Q: The target is a toxin-activating lysine-acyltransferase from Rhodobacterales, and the binder is an 89-residue minibinder.

Target sequence: MTQTGDSEGSDAAGEAPRATPSPKFQALRNNSPHLAAGITMSLLMGHAPFADRTFGGMCRLIAGHLNRKHYYIVFRDGQPRGFVGWTYDQEDAAQAWLDGNGTLTGDGREGDCVIFNFWVTDGPDMNSFLVRTMREEFRDKRRLVARRIYSDGRIRPISIANTRI

Starting design: MKEIYEGLEDLATEELNSEEKGDSVDGFFFLMELDSHLDFLDEEDEDRKELEELVDELFDYLEEGEWDEFYDTVEEIRDKVKKIIKRLN

The two are predicted to dock like this:
Amino acid sequence: MTQTGDSEGSDAAGEAPRATPSPKFQALRNNSPHLAAGITMSLLMGHAPFADRTFGGMCRLIAGHLNRKHYYIVFRDGQPRGFVGWTYDQEDAAQAWLDGNGTLTGDGREGDCVIFNFWVTDGPDMNSFLVRTMREEFRDKRRLVARRIYSDGRIRPISIANTRI
Amino acid sequence: MKEIYEGLEDLATEELNSEEKGDSVDGFFFLMELDSHLDFLDEEDEDRKELEELVDELFDYLEEGEWDEFYDTVEEIRDKVKKIIKRLN
Repeated sequence: MTQTGDSEGSDAAGEAPRATPSPKFQALRNNSPHLAAGITMSLLMGHAPFADRTFGGMCRLIAGHLNRKHYYIVFRDGQPRGFVGWTYDQEDAAQAWLDGNGTLTGDGREGDCVIFNFWVTDGPDMNSFLVRTMREEFRDKRRLVARRIYSDGRIRPISIANTRI
Repeated sequence: MKEIYEGLEDLATEELNSEEKGDSVDGFFFLMELDSHLDFLDEEDEDRKELEELVDELFDYLEEGEWDEFYDTVEEIRDKVKKIIKRLN
């Protein structure tokens, strides 16, 4: 899944032709939803924006991303150390989310806008890996949406129209 | 700390030399990466605060499609970071 344009990494028995070194970073999904939820909660519980949500609300938000498979857990040397999660929706829902007026109107599975709800990494090198892994995945989206939180607590909504569409 | 500034310089230099200038998706991910590097600096650091303001300007220019101002500001960040790195030596 992580792209390789290179081969594969990635099959049952057939791919360890050779002592292929384990990559320093991997972005993976987990087929066990309970294990993925536990890992994700452990990663997020120390990050201030997420600590402000009610427990039930946070659990539903996490479970939605895991169920839709619109997430990666990011591993450093085999240890889970980062998490990215997004949703797809229509332009008016993305704008309402930016304005603080709502949740997604669809089920988060489809849409030409991408909303980045989670972006947690443990260092600049993991950020660079994640950007390189993901930028091609969203190149066909009409709009990319996120919130930036500055060190003084100010929140800046970000909405970027795709100039190729 | 010096390594983070070196990463910021590398990112800015790569963007200034990019063959995909004016692509808003590439610009978005460049800024996400740049901005995320700043998160690892001391939050009381005045250089961090100044760089955050420049990144905020970059998001404005990106949202408005003001590419000349965008790349002028990326160049300003690169030059500022070069000076910071020299002071840390």

How does this design sit on the target?

A: Every structure and outcome here is computed, and none is measured. Residues numbered above 100 are the target's, and all substitutions are in the binder. The binder's second helix lays Phe28, Phe29 and Met32 on a hydrophobic patch that includes Phe116, Trp119 and Leu144. Acidic residues in its third helix face Arg148 and Arg156.

Q: In the second helix, Glu33 hydrogen-bonds to Ser128 and touches Val131; in the third, Phe59 rests on Ile158. Does p.Glu33Asp + p.Phe59Ser make the binder less effective?

A: No, it is predicted to be more effective, and this variant becomes the parent sequence. Asp33 keeps those contacts and adds a hydrogen bond to Asn127. Ser59 meets Arg156 and bonds to the Pro157 backbone, while binder Leu31 takes over Ile158. Either new bond may help.

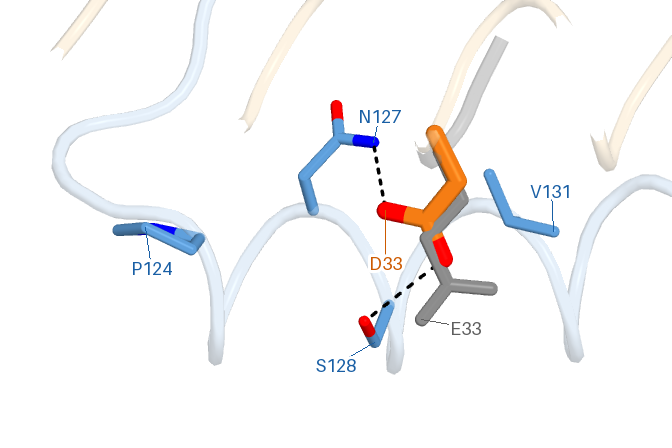
Binder p.Glu33Asp beside Asn127, Ser128 and Val131, with the old side chain gray, the new one orange and target residues blue. The close-ups each come from a single predicted structure, whose polar contacts are dashed; the text follows the consensus of the predictions, so the two can differ.

Q: Ile4, in the first helix, grazes Pro124, and His37, in the second, rests against it. Would p.Ile4Val + p.His37Glu outcompete the parent sequence?

A: No, it is expected to lose. Glu37 still meets Pro124, but Val4 has no lasting contact, and binder Gly22 and Ser24 lose backbone hydrogen bonds to Thr163. A carboxylate may suit the nonpolar proline poorly.

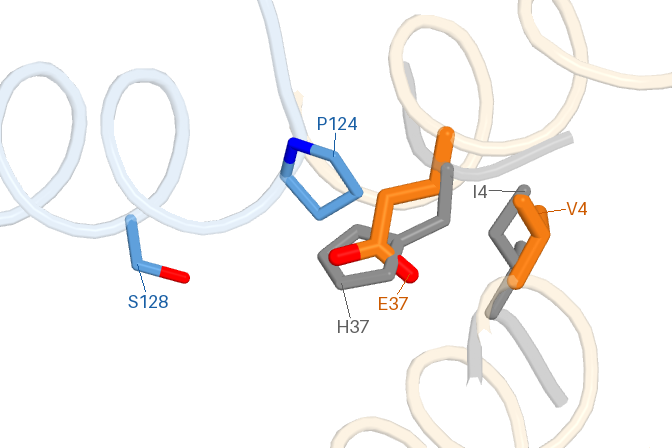
Binder p.Ile4Val + p.His37Glu with target Pro124 and Ser128.

Q: Third-helix Asp56 hydrogen-bonds to Tyr150 and forms salt bridges with Arg154 and Arg156. Does p.His37Val + p.Asp56Leu, which also changes the residue on Pro124, undermine what the parent sequence does well?

A: In the prediction, it does. Val37 retains Pro124, but Leu56 merely leans on Arg156. Removing an acid from between arginines is a likely cost, though the valine may contribute.

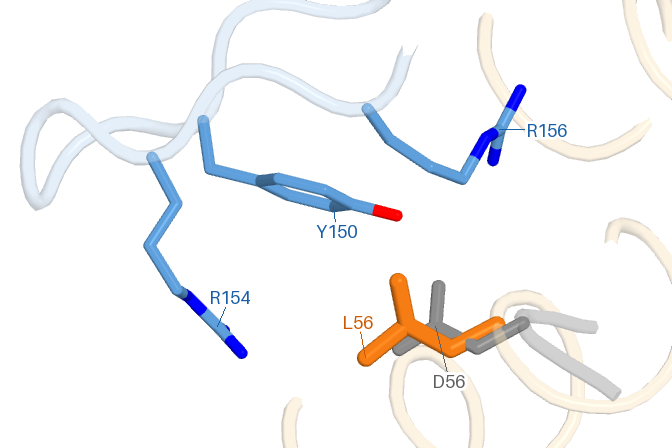
Binder p.Asp56Leu with target Tyr150, Arg154 and Arg156.

Q: At the start of the second helix, Ser24 touches Ile160 and bonds to the Ala161 and Thr163 backbones, while Asp26 pairs with Arg135. With p.Ser24Asp + p.Asp26Val, would the complex be more or less stable?

A: More stable as modelled, so both are carried forward. Asp24 lies along Ile160, Ala161 and Asn162, bonding to the backbone and side chain of Thr163. Val26 rests against Arg135, and binder Phe29 gains Phe138. A closer fit may outweigh the lost charge pairing.

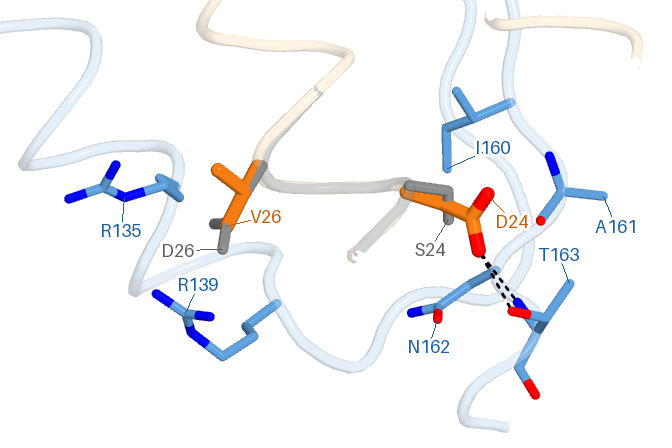
Binder p.Ser24Asp + p.Asp26Val with target Arg135, Ile160 and Thr163.

Q: In the loops, Asp23 pairs with Arg139 and Arg164, and Glu43 brushes Ser151. Does p.Asp23Glu + p.Glu43Asp leave the binder less effective?

A: Yes, predicted binding is weaker. Glu23 keeps both salt bridges and Asp43 still brushes Ser151, so the contacts do not explain the decline.

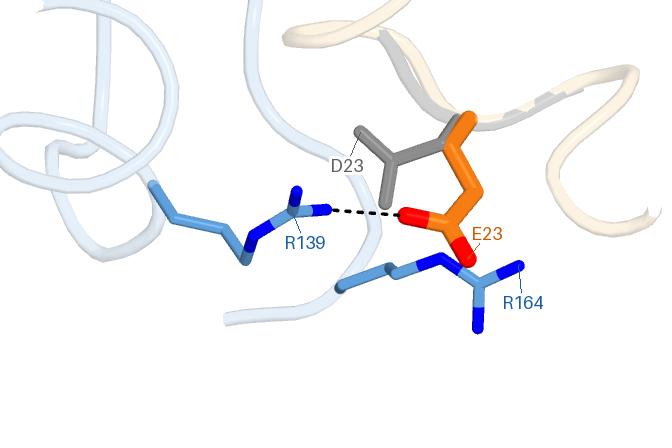
Binder p.Asp23Glu with target Arg139 and Arg164.

Q: His37 sits on Pro124, and third-helix Leu62 on Ile160. Would p.His37Phe + p.Leu62Asn beat the parent sequence to the target?

A: No, it is predicted to lose by a wide margin, with no reliable placement on the target. Polar asparagine may be a poor partner for Ile160, but the two substitutions cannot be separated.

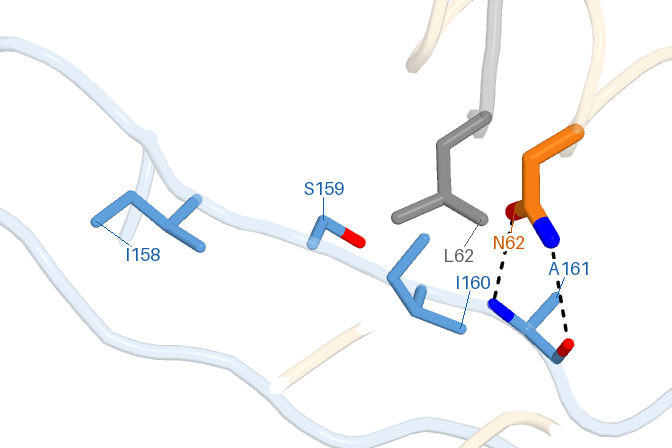
Binder p.Leu62Asn with target Ile158 and Ile160.

Q: Asp23 has its arginine partners, and third-helix Glu52 pairs with Arg148 and touches Tyr150. Does p.Asp23Asn + p.Glu52Arg undermine the interface?

A: No, it keeps pace in the prediction, and the parent sequence stays. Asn23 only touches Arg164, while Arg52 retains Tyr150 despite the like charges of Arg148 and Arg154. Those salt bridges may be dispensable, or a new hydrogen bond from binder Asp35 to Tyr150 may compensate.

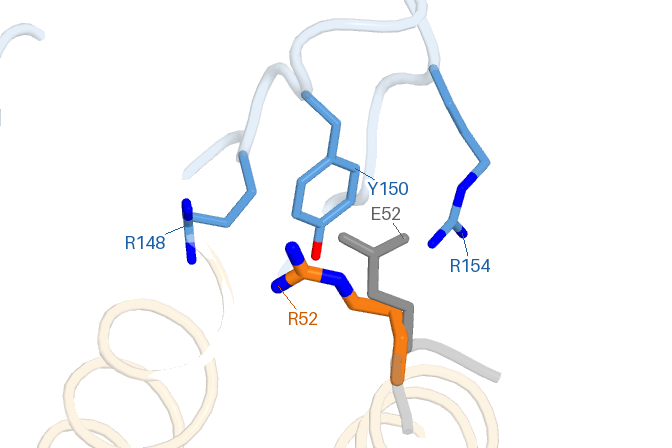
Binder p.Glu52Arg with target Arg148, Tyr150 and Arg154.

Q: If p.His37Tyr alone changes the ring against Pro124, is the complex more or less stable?

A: Its computed stability is about equal, and histidine stays. Tyr37 also rests on Pro124, although binder Asp33 and Ser36 lose hydrogen bonds to Asn127. One polar ring apparently stands in for another.

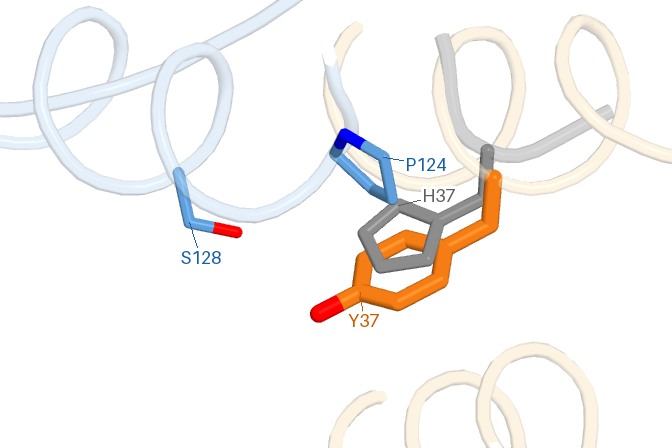
Binder p.His37Tyr with target Pro124 and Ser128.

Q: Glu52 meets Arg148 and Tyr150, whereas Glu57, on the same helix, has no regular target partner. Does p.Glu52Gln + p.Glu57Lys reduce the binder's effectiveness?

A: Yes, it is expected to bind less well. Gln52 hydrogen-bonds to Tyr150 but loses the salt bridge, and Lys57 remains unengaged. Since a variant with Arg52 is tolerated, the lost bridge is an unconvincing explanation, and the cause is unclear.

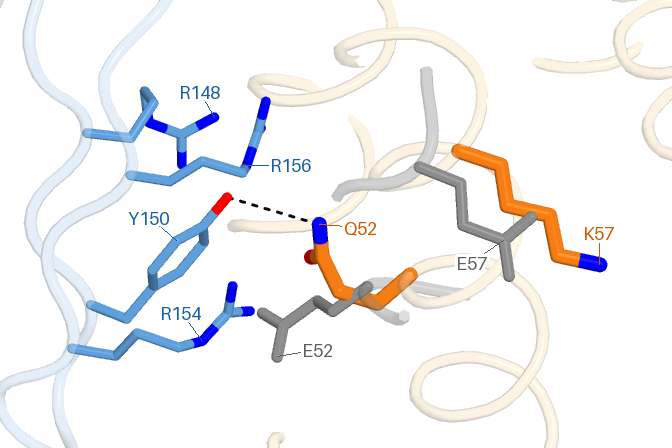
Binder p.Glu52Gln + p.Glu57Lys with target Arg148 and Tyr150.

Q: Asp56 engages Tyr150, Arg154 and Arg156, and Ser59 touches Arg156. Would p.Asp56Glu + p.Ser59Phe win out over the parent sequence?

A: No, the prediction has it losing. Glu56 keeps only the Arg154 salt bridge. Phe59 touches Arg156 and Ile158, while binder Phe28 loses Val145 and Ala146. The larger side chains may shift how the helices sit.

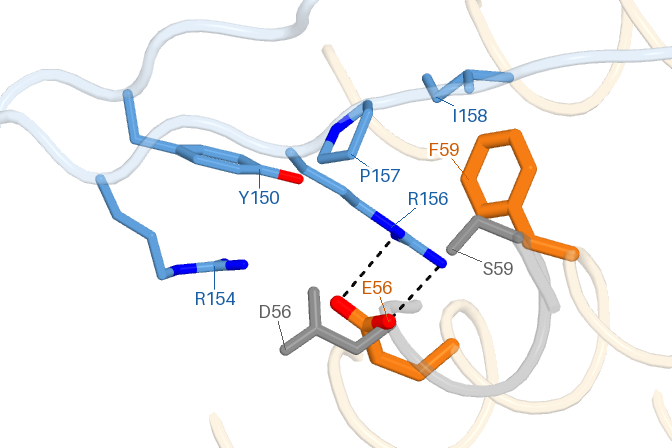
Binder p.Asp56Glu + p.Ser59Phe with target Tyr150, Arg154, Arg156 and Ile158.

Q: Ile4 hardly reaches Pro124, while Phe28 nestles among Phe116, Leu144, Val145, Ala146, Ile158 and Ile160. Does p.Ile4Tyr + p.Phe28Ala undercut the parent sequence's strengths?

A: Yes, predicted binding falls sharply, and no dependable arrangement emerges. Alanine probably leaves a gap against these hydrophobic strands, though Tyr4 could share the blame.

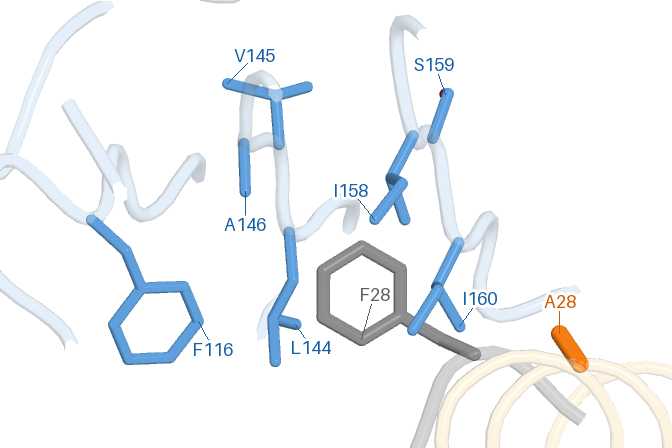
Binder p.Phe28Ala with target Phe116, Leu144 and Ile158.

Q: With only p.Phe28Val in that same hydrophobic patch, would the complex gain or lose stability?

A: It is modelled as far less stable, again without a trustworthy placement. This isolates position 28: valine is hydrophobic but presumably too short to fill the ring's space.

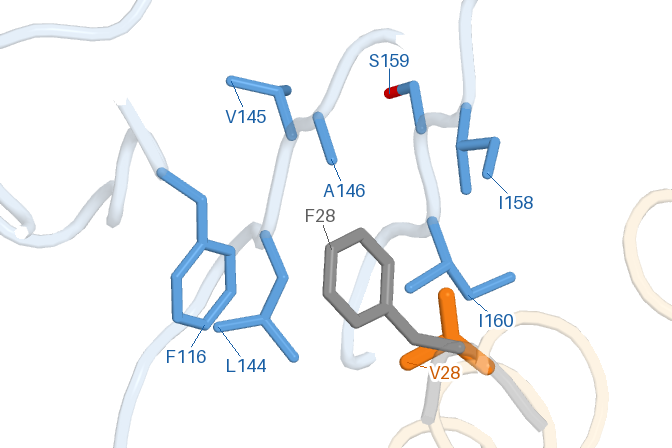
Binder p.Phe28Val with target Phe116, Ala146 and Ile160.

Q: Asp33 bonds to Asn127 and Ser128, and Phe40, farther along the second helix, covers Asp122, Gly123 and Pro124. Does p.Asp33Ile + p.Phe40Val make binding less effective?

A: Yes, much less in the prediction. Ile33 touches Trp119 and Asn127 without those hydrogen bonds, and Val40 has no sustained contact. Losing either the polar anchor or the ring's broad surface could be responsible.

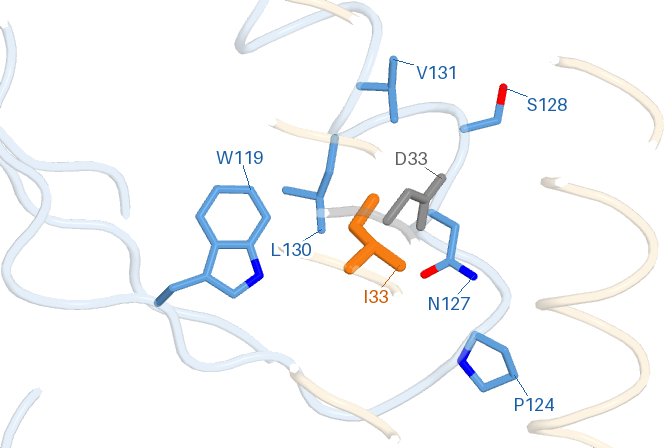
Binder p.Asp33Ile with target Trp119, Asn127 and Ser128.

Q: Loop residue Glu20 pairs with Arg139, and third-helix Val55 skims Arg156. Would p.Glu20Asn + p.Val55Gln outcompete the parent sequence?

A: No, it is expected to lose heavily. Gln55 gains a hydrogen bond to Arg156, but Asn20 scarcely reaches Arg139, and binder Glu52 leaves Arg148 and Tyr150. The missing loop charge or a disturbed third helix may outweigh the new bond.

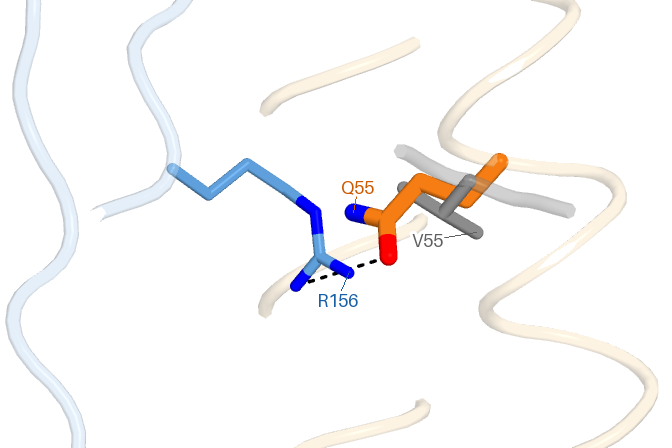
Binder p.Val55Gln with target Arg156.

Q: Ser36, in the second helix, lies against Asn127 and hydrogen-bonds to it. Does p.Ser36Gly undermine what the parent sequence achieves?

A: No, it is predicted to build on it, and becomes the parent sequence. Gly36 only grazes Pro124 and Asn127, but the backbone of binder Met32 now bonds to Asn127, and Asp33 to the Ser128 backbone. Although glycine usually destabilizes helices, here it may let the surfaces settle closer.

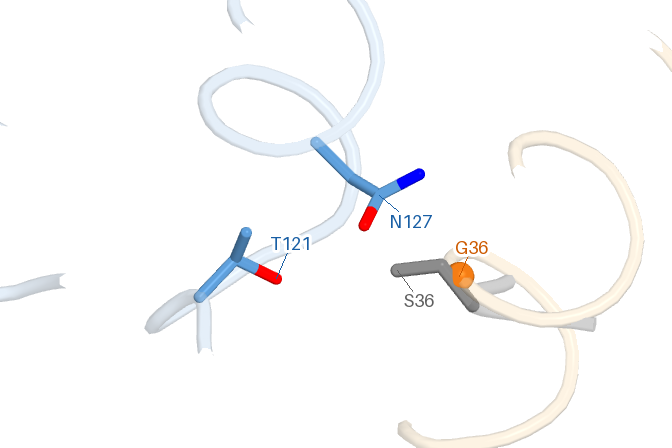
Binder p.Ser36Gly with target Thr121 and Asn127.

Q: Glu43 and Val55 make only glancing contact with Ser151 and Arg156, respectively. Would p.Glu43Met + p.Val55Ile give a more or less stable complex?

A: About equally stable as computed, so neither is kept. Met43 finds no steady partner, and Ile55 skims Tyr150 and Arg156. Both seem too peripheral to add much.

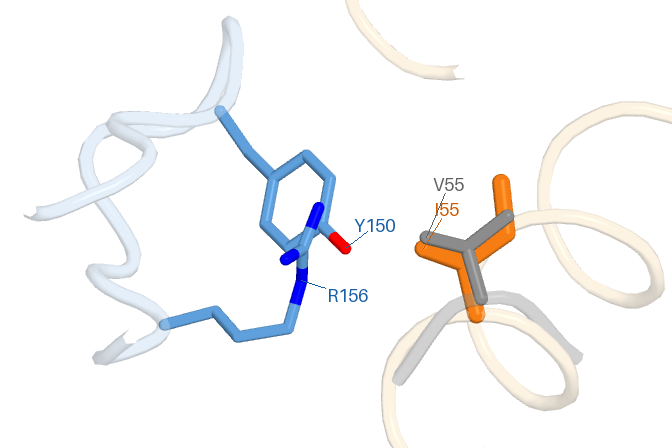
Binder p.Val55Ile with target Tyr150 and Arg156.

Q: His37 and Phe40 share Pro124, with Phe40 also covering Asp122 and Gly123. Does p.His37Tyr + p.Phe40Tyr render the binder less effective?

A: No, it is predicted to be equally effective, and the parent sequence stands. Both rings retain Pro124, and Tyr40 bonds to the Asp122 and Gly123 backbones. Binder Asp33 loses bonds to Asn127 and the Ser128 backbone, perhaps cancelling that gain.

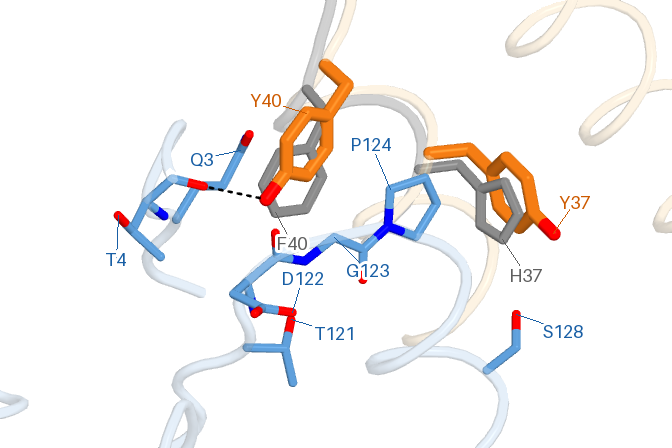
Binder p.His37Tyr + p.Phe40Tyr with target Asp122, Gly123 and Pro124.

Q: Phe28 occupies the patch around Phe116 and Leu144, and Val55 just reaches Arg156. Would p.Phe28Tyr + p.Val55Gln prevail over the parent sequence?

A: No, it is expected to fall far behind, with no convincing bound position. Burying a hydroxyl in that patch may be costly, but Gln55 also appears in another much poorer variant, so either could be the cause.

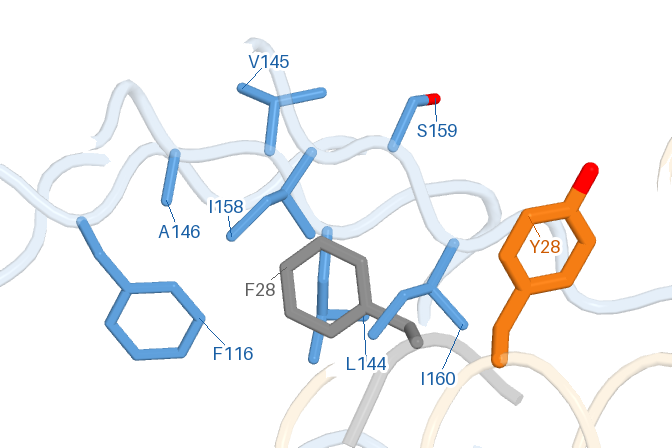
Binder p.Phe28Tyr with target Phe116, Leu144 and Ile160.

Q: Which design is best overall?

A: The one carrying p.Ser24Asp + p.Asp26Val + p.Glu33Asp + p.Ser36Gly + p.Phe59Ser. It is predicted to bind far better than the start, with a confidently modelled interface.

Final design: MKEIYEGLEDLATEELNSEEKGDDVVGFFFLMDLDGHLDFLDEEDEDRKELEELVDELSDYLEEGEWDEFYDTVEEIRDKVKKIIKRLN

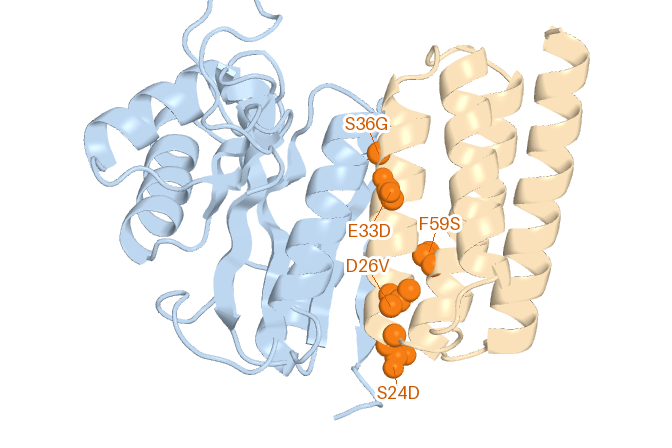
The final complex, with the target pale blue, the binder pale orange and side chains that differ from the start as orange spheres.

Q: What does this target want from a binder?

A: The predictions favor a hydrophobic center on the second helix: Phe28 against the target's strands, with Phe29 and Met32 on Trp119. Leu31 and Leu62 extend it to Ile158 and Ile160. Around Pro124, histidine or tyrosine serves at binder position 37, and phenylalanine or tyrosine at 40.

Around that center, they favor short polar side chains: Asp24 at Thr163, Asp33 at Asn127 and Ser128, and Asp56 and Ser59 by Arg156. These preferences, like that for Val26, rest on paired substitutions; only the benefit of Gly36 is isolated.

They argue most directly against shrinking Phe28. Paired variants also warn against tyrosine at 28, valine at 40, polar amides at 55 or 62, and replacing the aspartates at 33 or 56 with hydrophobic residues. Acids generally suit the target's arginine-rich rim, but individual salt bridges appear to matter less than a well-filled hydrophobic center.